The starting design is a nanobody modelled against HPr, a phosphocarrier protein from Bacillales.

Target sequence: MEKASKQIIVNISEEQTITELSQLVQPFASEIFLKKLVNGNIIEVNLKSLLGLITLQLKNNDRITVRTVGEDCHEALNKVVAFLT

Starting nanobody: EVQLVESGGGLVQPGGSLRLSCAASGFDFSVKAMSWVRQAPGKGLEWIGRIAFTGSTSYNPSLKSLVTISRDNSKNTLYLQMNSLRAEDTATYYCARRRNYQPGVNYDDERKKYYWGQGTTVTVSS

Computed backbone of the complex, before any changes:
């Protein structure tokens, strides 16, 4: 199973929305996860999950890891990173 | 670096049509919303419309019957189709993209929140 990951600092404009991120990730066959550290605890969510999107509460300046798993994992990683930075 | 280059401007007769293009580079165009804005001589900026990366559009209500915004993500190109042009549509037309968040930076001018192209001039005249 092919995998890719990258750590980034979130840097999005006021026009970008959670709905757009959800739309971006749905066409990929890969699973896509975002991980961040909150008060010493690791929170990792699946971006294809509505609950994951709501729970994540992404903010500018967050340090997160994007992790992708599947046949199109590199393309998926690149698009999510491009959206968030 | 973000670069936006408009083209397709020129002289057109009243009632005519024109398609403007905006070539984008220095960023992943396929995941960014884009906008068109115009400035008539001696006037302020007038927002024309916006298109999401998905192709979903929104328009200035006063202009929506005259314009259509489209994009081709495979060519990194934004388009503005204008129809039934009038003398009052004479302006410089700019494509624009909203800047990313920057920590510690406060913009006091909405215009500074965007990357702008150099513009392309459209003159509607007999």
């Amino acid at each position: 199973m092919e995998k890719a990951s990258k750590q980034i600092i979130v840097n999005i404009s006021e026009e970008q929305t959670i709905t757009e991120l959800s739309q971006l990730v749905q066409p990929f066959a890969s699973e896509i996860f975002l991980k961040k550290l909150v008060n010493g605890n690791i929170i990792e969510v699946n971006l294809k999950s509505l609950l994951g999107l709501i729970t994540l509460q992404l903010k500018n300046n967050d340090r997160i890891t994007v992790r992708t798993v599947g046949e199109d994992c590199h393309e998926a990683l690149n698009k999510v990173v491009a959206f968030l930075t | 670096e973000v670069q936006l280059v408009e083209s397709g401007g020129g002289l057109v007769q009243p009632g005519g049509s024109l398609r403007l293009s905006c070539a984008a580079s220095g960023f992943d165009f396929s995941v960014k919303a884009m906008s068109w804005v115009r400035q008539a001589p001696g006037k302020g900026l007038e927002w024309i419309g916006r298109i999401a990366f998905t192709g979903s559009t929104s328009y200035n209500p006063s202009l929506k019957s005259l314009v259509t915004i489209s994009r081709d993500n495979s060519k990194n190109t934004l388009y503005l189709q204008m129809n039934s042009l009038r003398a009052e549509d004479t302006a410089t037309y700019y494509c624009a993209r909203r800047r990313n968040y920057q920590p510690g930076v406060n913009y006091d001018d909405e215009r500074k929140k965007y990357y702008w192209g150099q513009g392309t001039t459209v003159t509607v005249s007999s």

All structures and outcomes here are computational predictions assessed at the interface, not measurements. Numbering is sequential along each chain, not by an antibody scheme.

The nanobody's CDR1 loop rests on the target helix bearing Lys79, Ala82 and Phe83. CDR2 reaches target Glu15, Glu20 and Leu24, while CDR3 follows the target loop from Asn11 to Glu15. Each round mutates the parent sequence, meaning the best nanobody so far.

## Round 1

Problem: Does binding survive Ala52Ile + Arg99Lys intact?

Solution: No, it is predicted to weaken, so the parent sequence stays. Ala52 only grazes target Glu20, as Arg99 does target Ser13. The variant cannot be placed reliably, and these marginal contacts do not explain the loss.

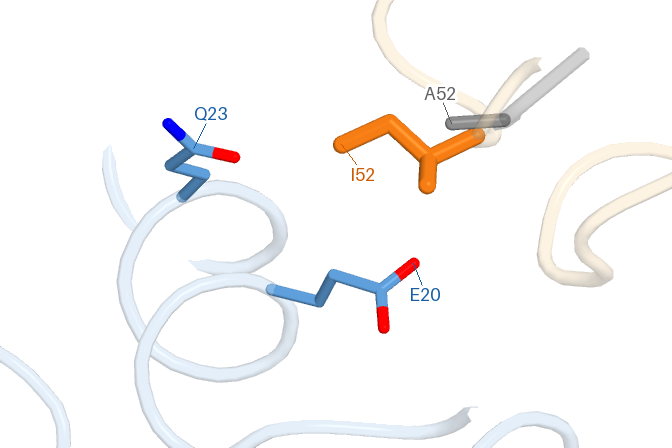
Ala52Ile near target Glu20 and Gln23, with the old side chain gray, the new one orange and target residues blue. Only one of the repeated predictions is pictured each time, with dashes for its possible hydrogen bonds; the description keeps to bonds found in a majority of the models.

## Round 2

Problem: What happens to binding in the Val31Ile variant?

Solution: Predicted binding goes down, and Val31 stays. Valine nestles against target Ala82 and Phe83. Isoleucine is also hydrophobic but one carbon larger, so space may be tight, though there is no dependable model to confirm it.

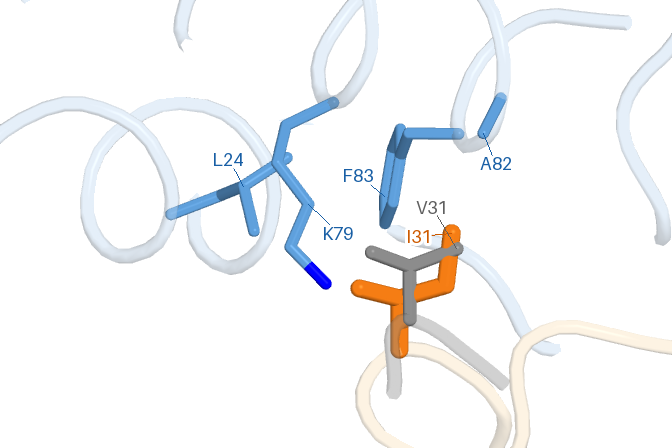
Val31Ile beside target Leu24, Lys79, Ala82 and Phe83.

## Round 3

Problem: Can I order Phe53Lys without worrying about losing binding?

Solution: No, binding is expected to drop, and Phe53 stays. Its ring lies against target Glu20, Leu24 and Phe83. Lysine's placement is uncertain, but a flexible, charged chain probably covers this largely hydrophobic patch poorly.

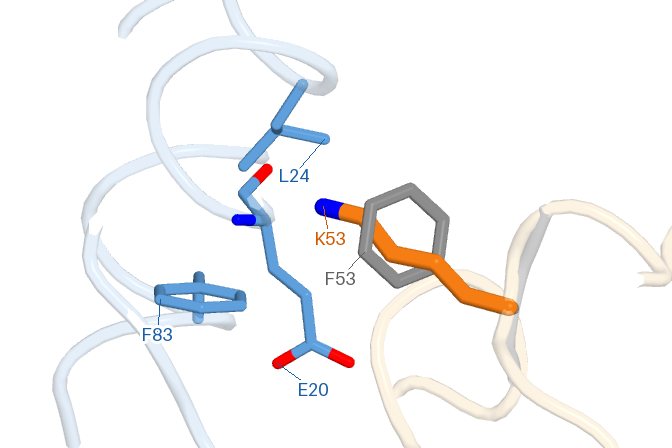
Phe53Lys laid onto the parent's pose, with target Glu20, Leu24 and Phe83.

## Round 4

Problem: Does binding survive Ser30Arg + Phe53Arg intact?

Solution: No, modelled binding weakens, and neither mutation is kept. In the parent, Ser30 hydrogen-bonds to target Lys79 and Phe53 covers the hydrophobic patch. The variant has no trustworthy pose. Repulsion between Arg30 and that lysine, or loss of the ring, could be responsible.

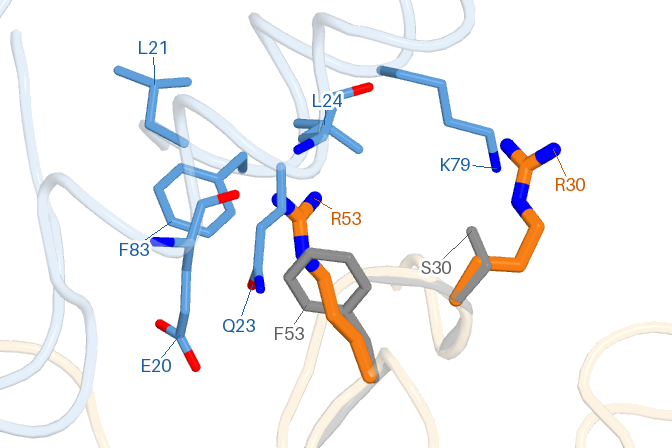
Ser30Arg + Phe53Arg laid onto the parent's pose, near target Glu20, Leu24, Lys79 and Phe83.

## Round 5

Problem: What happens to binding in the Arg50His + Tyr101Thr variant?

Solution: It is predicted to fall, so the parent sequence stands. Arg50 forms a salt bridge with target Glu15. Tyr101 bonds through its backbone to target Asn11 and Ile12 and leans on target Asn60. The new contacts are unresolved. Shorter, mostly neutral histidine probably sacrifices the bridge, but threonine may also contribute.

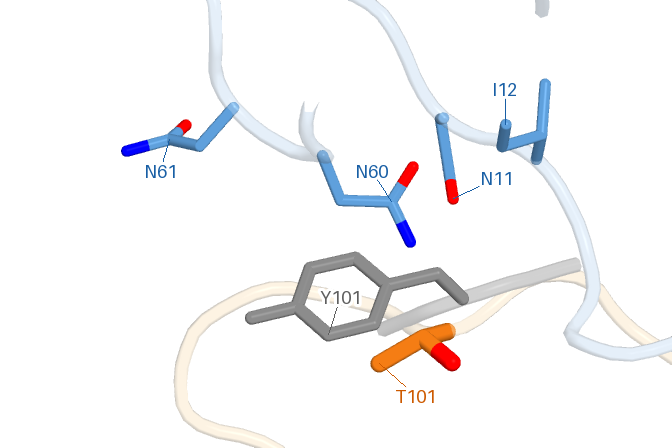
Tyr101Thr with target Asn11, Ile12, Asn60 and Asn61.

## Round 6

Problem: Can I order Phe53Asn without worrying about losing binding?

Solution: No, computed binding drops, and Phe53 remains. No clear pose emerges, but small, polar asparagine seems unable to replace the ring against target Leu24 and Phe83. Since it is neutral, added charge is probably not this position's only difficulty.

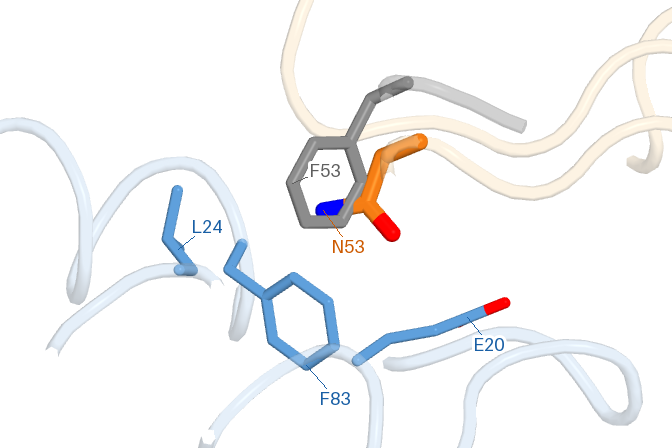
Phe53Asn facing target Glu20, Leu24 and Phe83.

## Round 7

Problem: Does binding survive Asp28Ile intact?

Solution: No, it weakens in the prediction, and Asp28 stays. Aspartate pairs its charge with target Lys79 and touches target Ala82. Isoleucine cannot form that salt bridge, a plausible cause, although the variant's placement is uncertain.

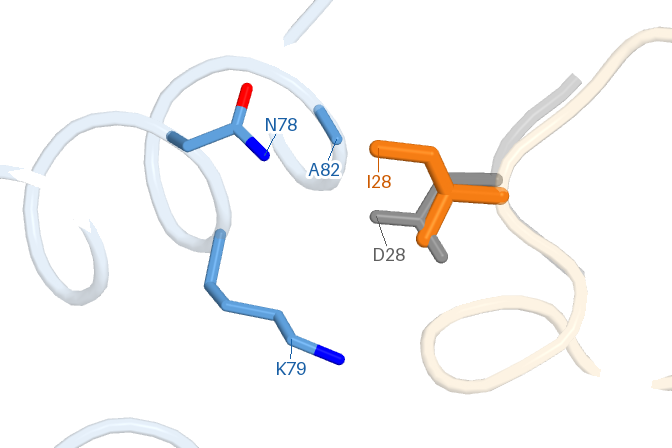
Asp28Ile near target Asn78, Lys79 and Ala82.

## Round 8

Problem: What happens to binding in the Ala33Ser + Tyr101His variant?

Solution: Predicted binding goes up, and this becomes the parent sequence. His101 keeps tyrosine's backbone bond to target Ile12 and its contact with target Asn60. It packs against target Asn11, where tyrosine made a backbone bond, and adds a hydrogen bond to target Asn61. Ser33 brushes target Glu15, as alanine did, and now Glu20 too. Both residues plausibly suit these polar surroundings, but their effects cannot be separated.

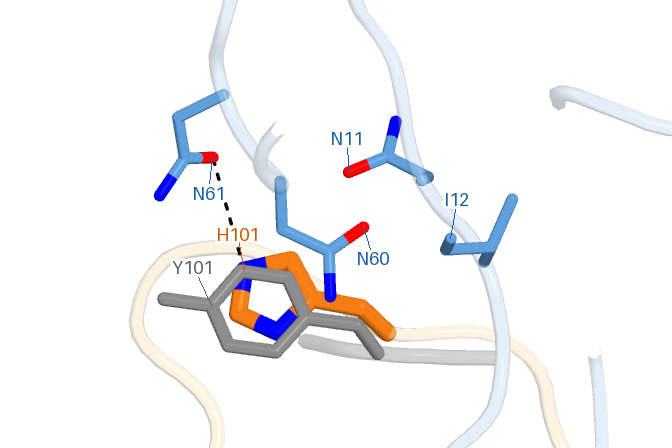
Tyr101His among target Asn11, Ile12, Asn60 and Asn61.

## Round 9

Problem: Can I order Arg98Lys + Lys113Phe without worrying about losing binding?

Solution: No, binding is expected to drop, and the pair is discarded. Lys98 preserves arginine's packing and its salt bridge with target Glu14, while Phe113 gives up lysine's faint contact with that glutamate. The cost may be indirect: nanobody Tyr114 loses its hydrogen bond to target Glu15, and nanobody His101 its packing against target Asn11.

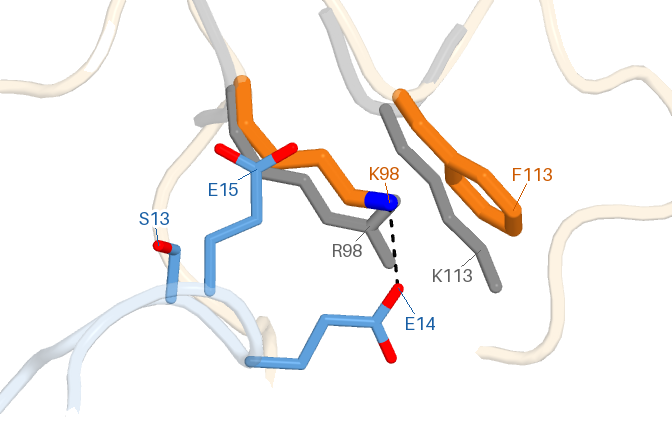
Arg98Lys + Lys113Phe beside target Ser13, Glu14 and Glu15.

## Round 10

Problem: Does binding survive Arg50Asn + Phe53Tyr intact?

Solution: No, predicted binding weakens sharply, and neither is kept. Asparagine lacks the charge that pairs Arg50 with target Glu15, and tyrosine adds a hydroxyl to the ring that met target Leu24 and Phe83. Either could hurt, and no reliable structure distinguishes them.

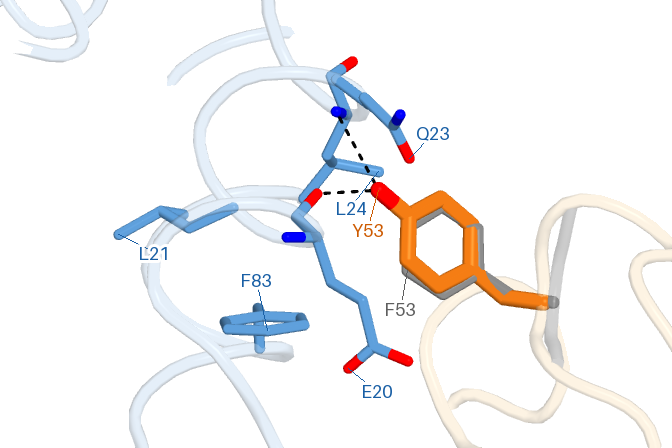
Phe53Tyr near target Glu20, Gln23, Leu24 and Phe83.

## Round 11

Problem: What happens to binding in the Arg99Asn + Asn100Leu variant?

Solution: Modelled binding goes down, leaving the parent sequence unchanged. Residue 99 only skims target Ser13 in either form. Asn100, however, hydrogen-bonds to the backbone of target Asn11 and Thr85, which nonpolar leucine scarcely reaches. Losing those bonds is the likelier cause, and nanobody His101 also stops packing against target Asn11.

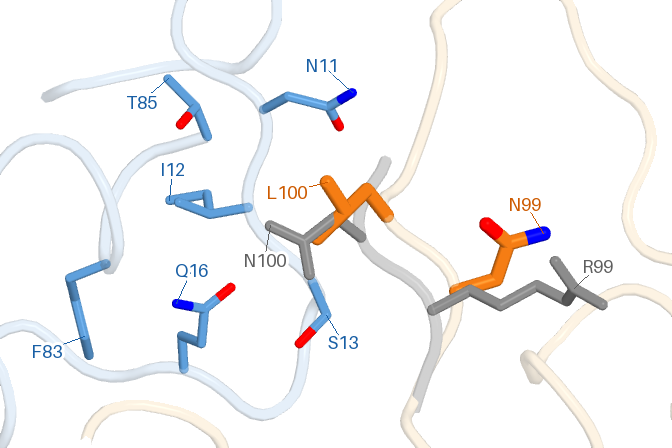
Arg99Asn + Asn100Leu with target Asn11, Ile12, Ser13 and Thr85.

## Round 12

Problem: Can I order Lys32Arg without worrying about losing binding?

Solution: Yes, binding is predicted to improve greatly, and Arg32 joins the parent sequence. Lysine made only glancing contact with target Gln16, Ala82 and Phe83. Arginine hydrogen-bonds to target Ser13 and rests against Gln16, probably helped by its longer reach and flat, donor-rich guanidinium group. Nearby, nanobody Asn100 gains packing against target Ile12, while nanobody His101 loses it against target Asn11.

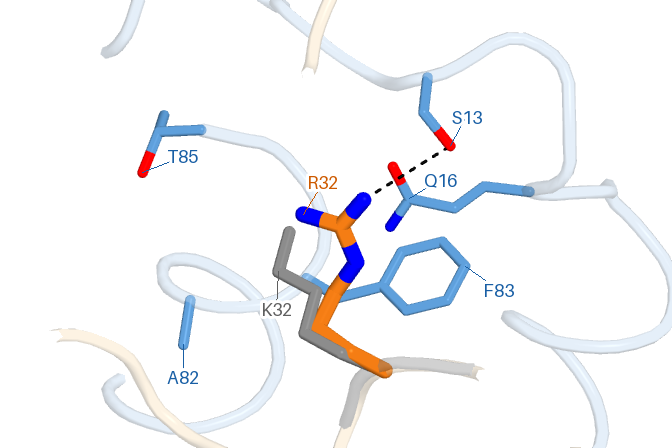
Lys32Arg among target Ser13, Gln16, Ala82, Phe83 and Thr85.

## Round 13

Problem: Does binding survive Arg98Asn + Asn100Leu intact?

Solution: No, computed binding weakens severely, and the parent sequence stays. The new side chains cannot reproduce Arg98's salt bridge with target Glu14 or Asn100's bonds to the backbone of target Asn11 and Thr85. The variant finds no convincing pose, consistent with CDR3 losing its polar anchors.

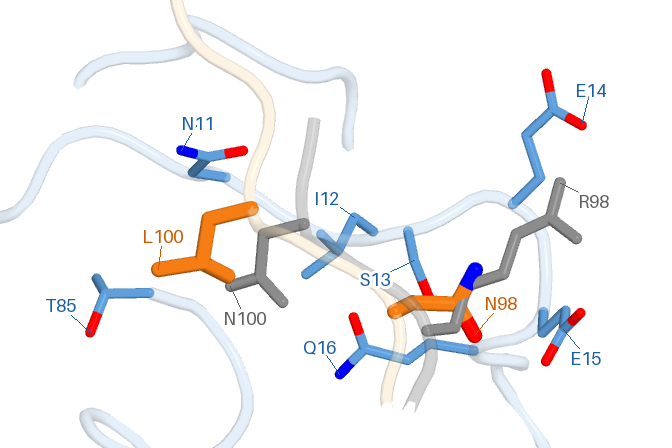
Arg98Asn + Asn100Leu near target Asn11, Glu14, Glu15 and Thr85.

## Round 14

Problem: What happens to binding in the Ser30Glu variant?

Solution: It is expected to go down, so Ser30 stays. Serine's hydrogen bond to target Lys79 becomes a salt bridge, which does not itself explain a loss. Nanobody Asp28 already pairs with that lysine, so another acid may bring more repulsion and desolvation cost than benefit.

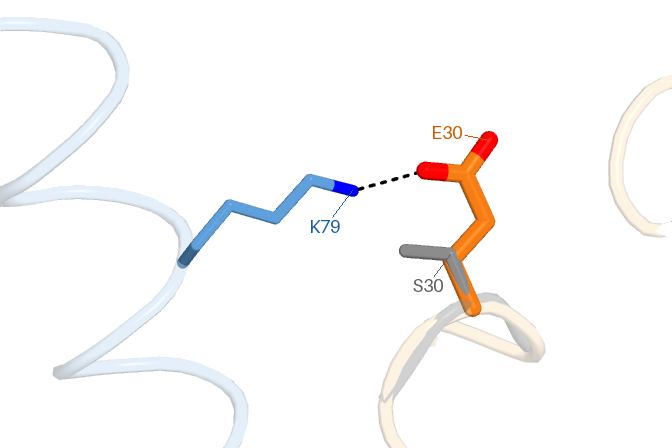
Ser30Glu beside target Lys79.

## Round 15

Problem: Can I order His101Tyr + Pro103Gln without worrying about losing binding?

Solution: Yes, predicted binding improves, and both are carried forward. The restored Tyr101 makes the contacts histidine makes in this parent, with target Asn11, Ile12 and Asn60. Pro103 hardly met target Asn61, whereas Gln103 hydrogen-bonds to target Asn11. That bond could explain the gain, though neither mutation is tested alone.

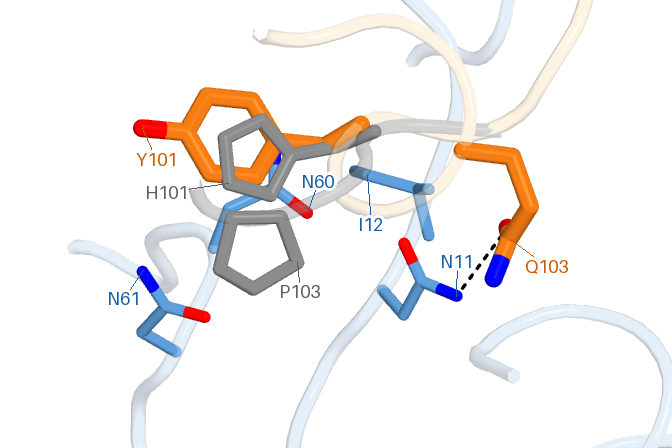
His101Tyr + Pro103Gln with target Asn11, Ile12, Asn60 and Asn61.

## Round 16

Problem: Does binding survive Ser35Pro + Arg50Ser intact?

Solution: No, modelled binding weakens greatly, and neither is kept. In this parent, Arg50 forms salt bridges with target Glu15 and Glu20 and bonds to Glu15's backbone, while Ser35 just brushes that residue. Neither replacement holds a steady contact. Losing arginine probably matters, and proline may also distort the nanobody's fold.

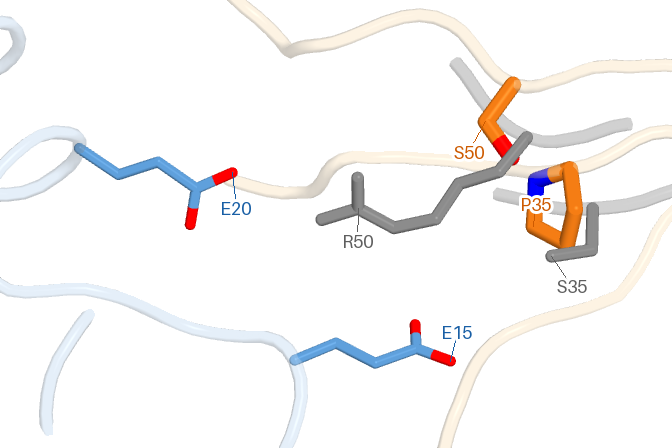
Ser35Pro + Arg50Ser near target Glu15 and Glu20.

## What the target wants

The best design is the Round 15 variant: EVQLVESGGGLVQPGGSLRLSCAASGFDFSVRSMSWVRQAPGKGLEWIGRIAFTGSTSYNPSLKSLVTISRDNSKNTLYLQMNSLRAEDTATYYCARRRNYQQGVNYDDERKKYYWGQGTTVTVSS

It differs from the start by Lys32Arg + Ala33Ser + Pro103Gln, and is predicted to bind far better, with a confidently modelled interface.

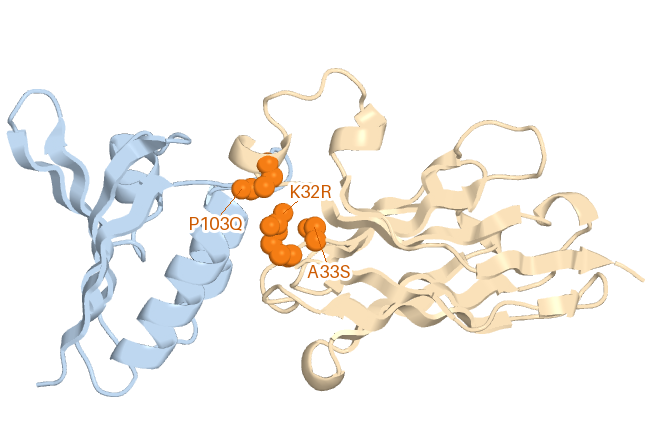
The whole final complex, with the target pale blue, the nanobody pale orange and side chains that differ from the start as orange spheres.

Against the target's helices, the predictions favor closely fitted hydrophobic groups: nanobody Phe53 and Val31 over target Leu24 and Phe83. Beside them, nanobody Asp28 and neutral Ser30 serve target Lys79.

Along the target's loop, they favor arginines and hydrogen-bonding partners. Nanobody Arg50 meets target Glu15 and Glu20, and Arg98 meets target Glu14. Arg32, the clearest individual gain, engages target Ser13 and Gln16. The amides of nanobody Asn100 and Gln103 bond to target Asn11. Position 101 holds target Ile12 through its backbone, as either tyrosine or histidine.

The predictions disfavor charged or small polar residues at nanobody position 53, extra bulk at 31, losing the acid at 28 and adding one at 30. They also argue against replacing Arg50, Arg98 or Asn100, although that evidence comes only from paired mutations.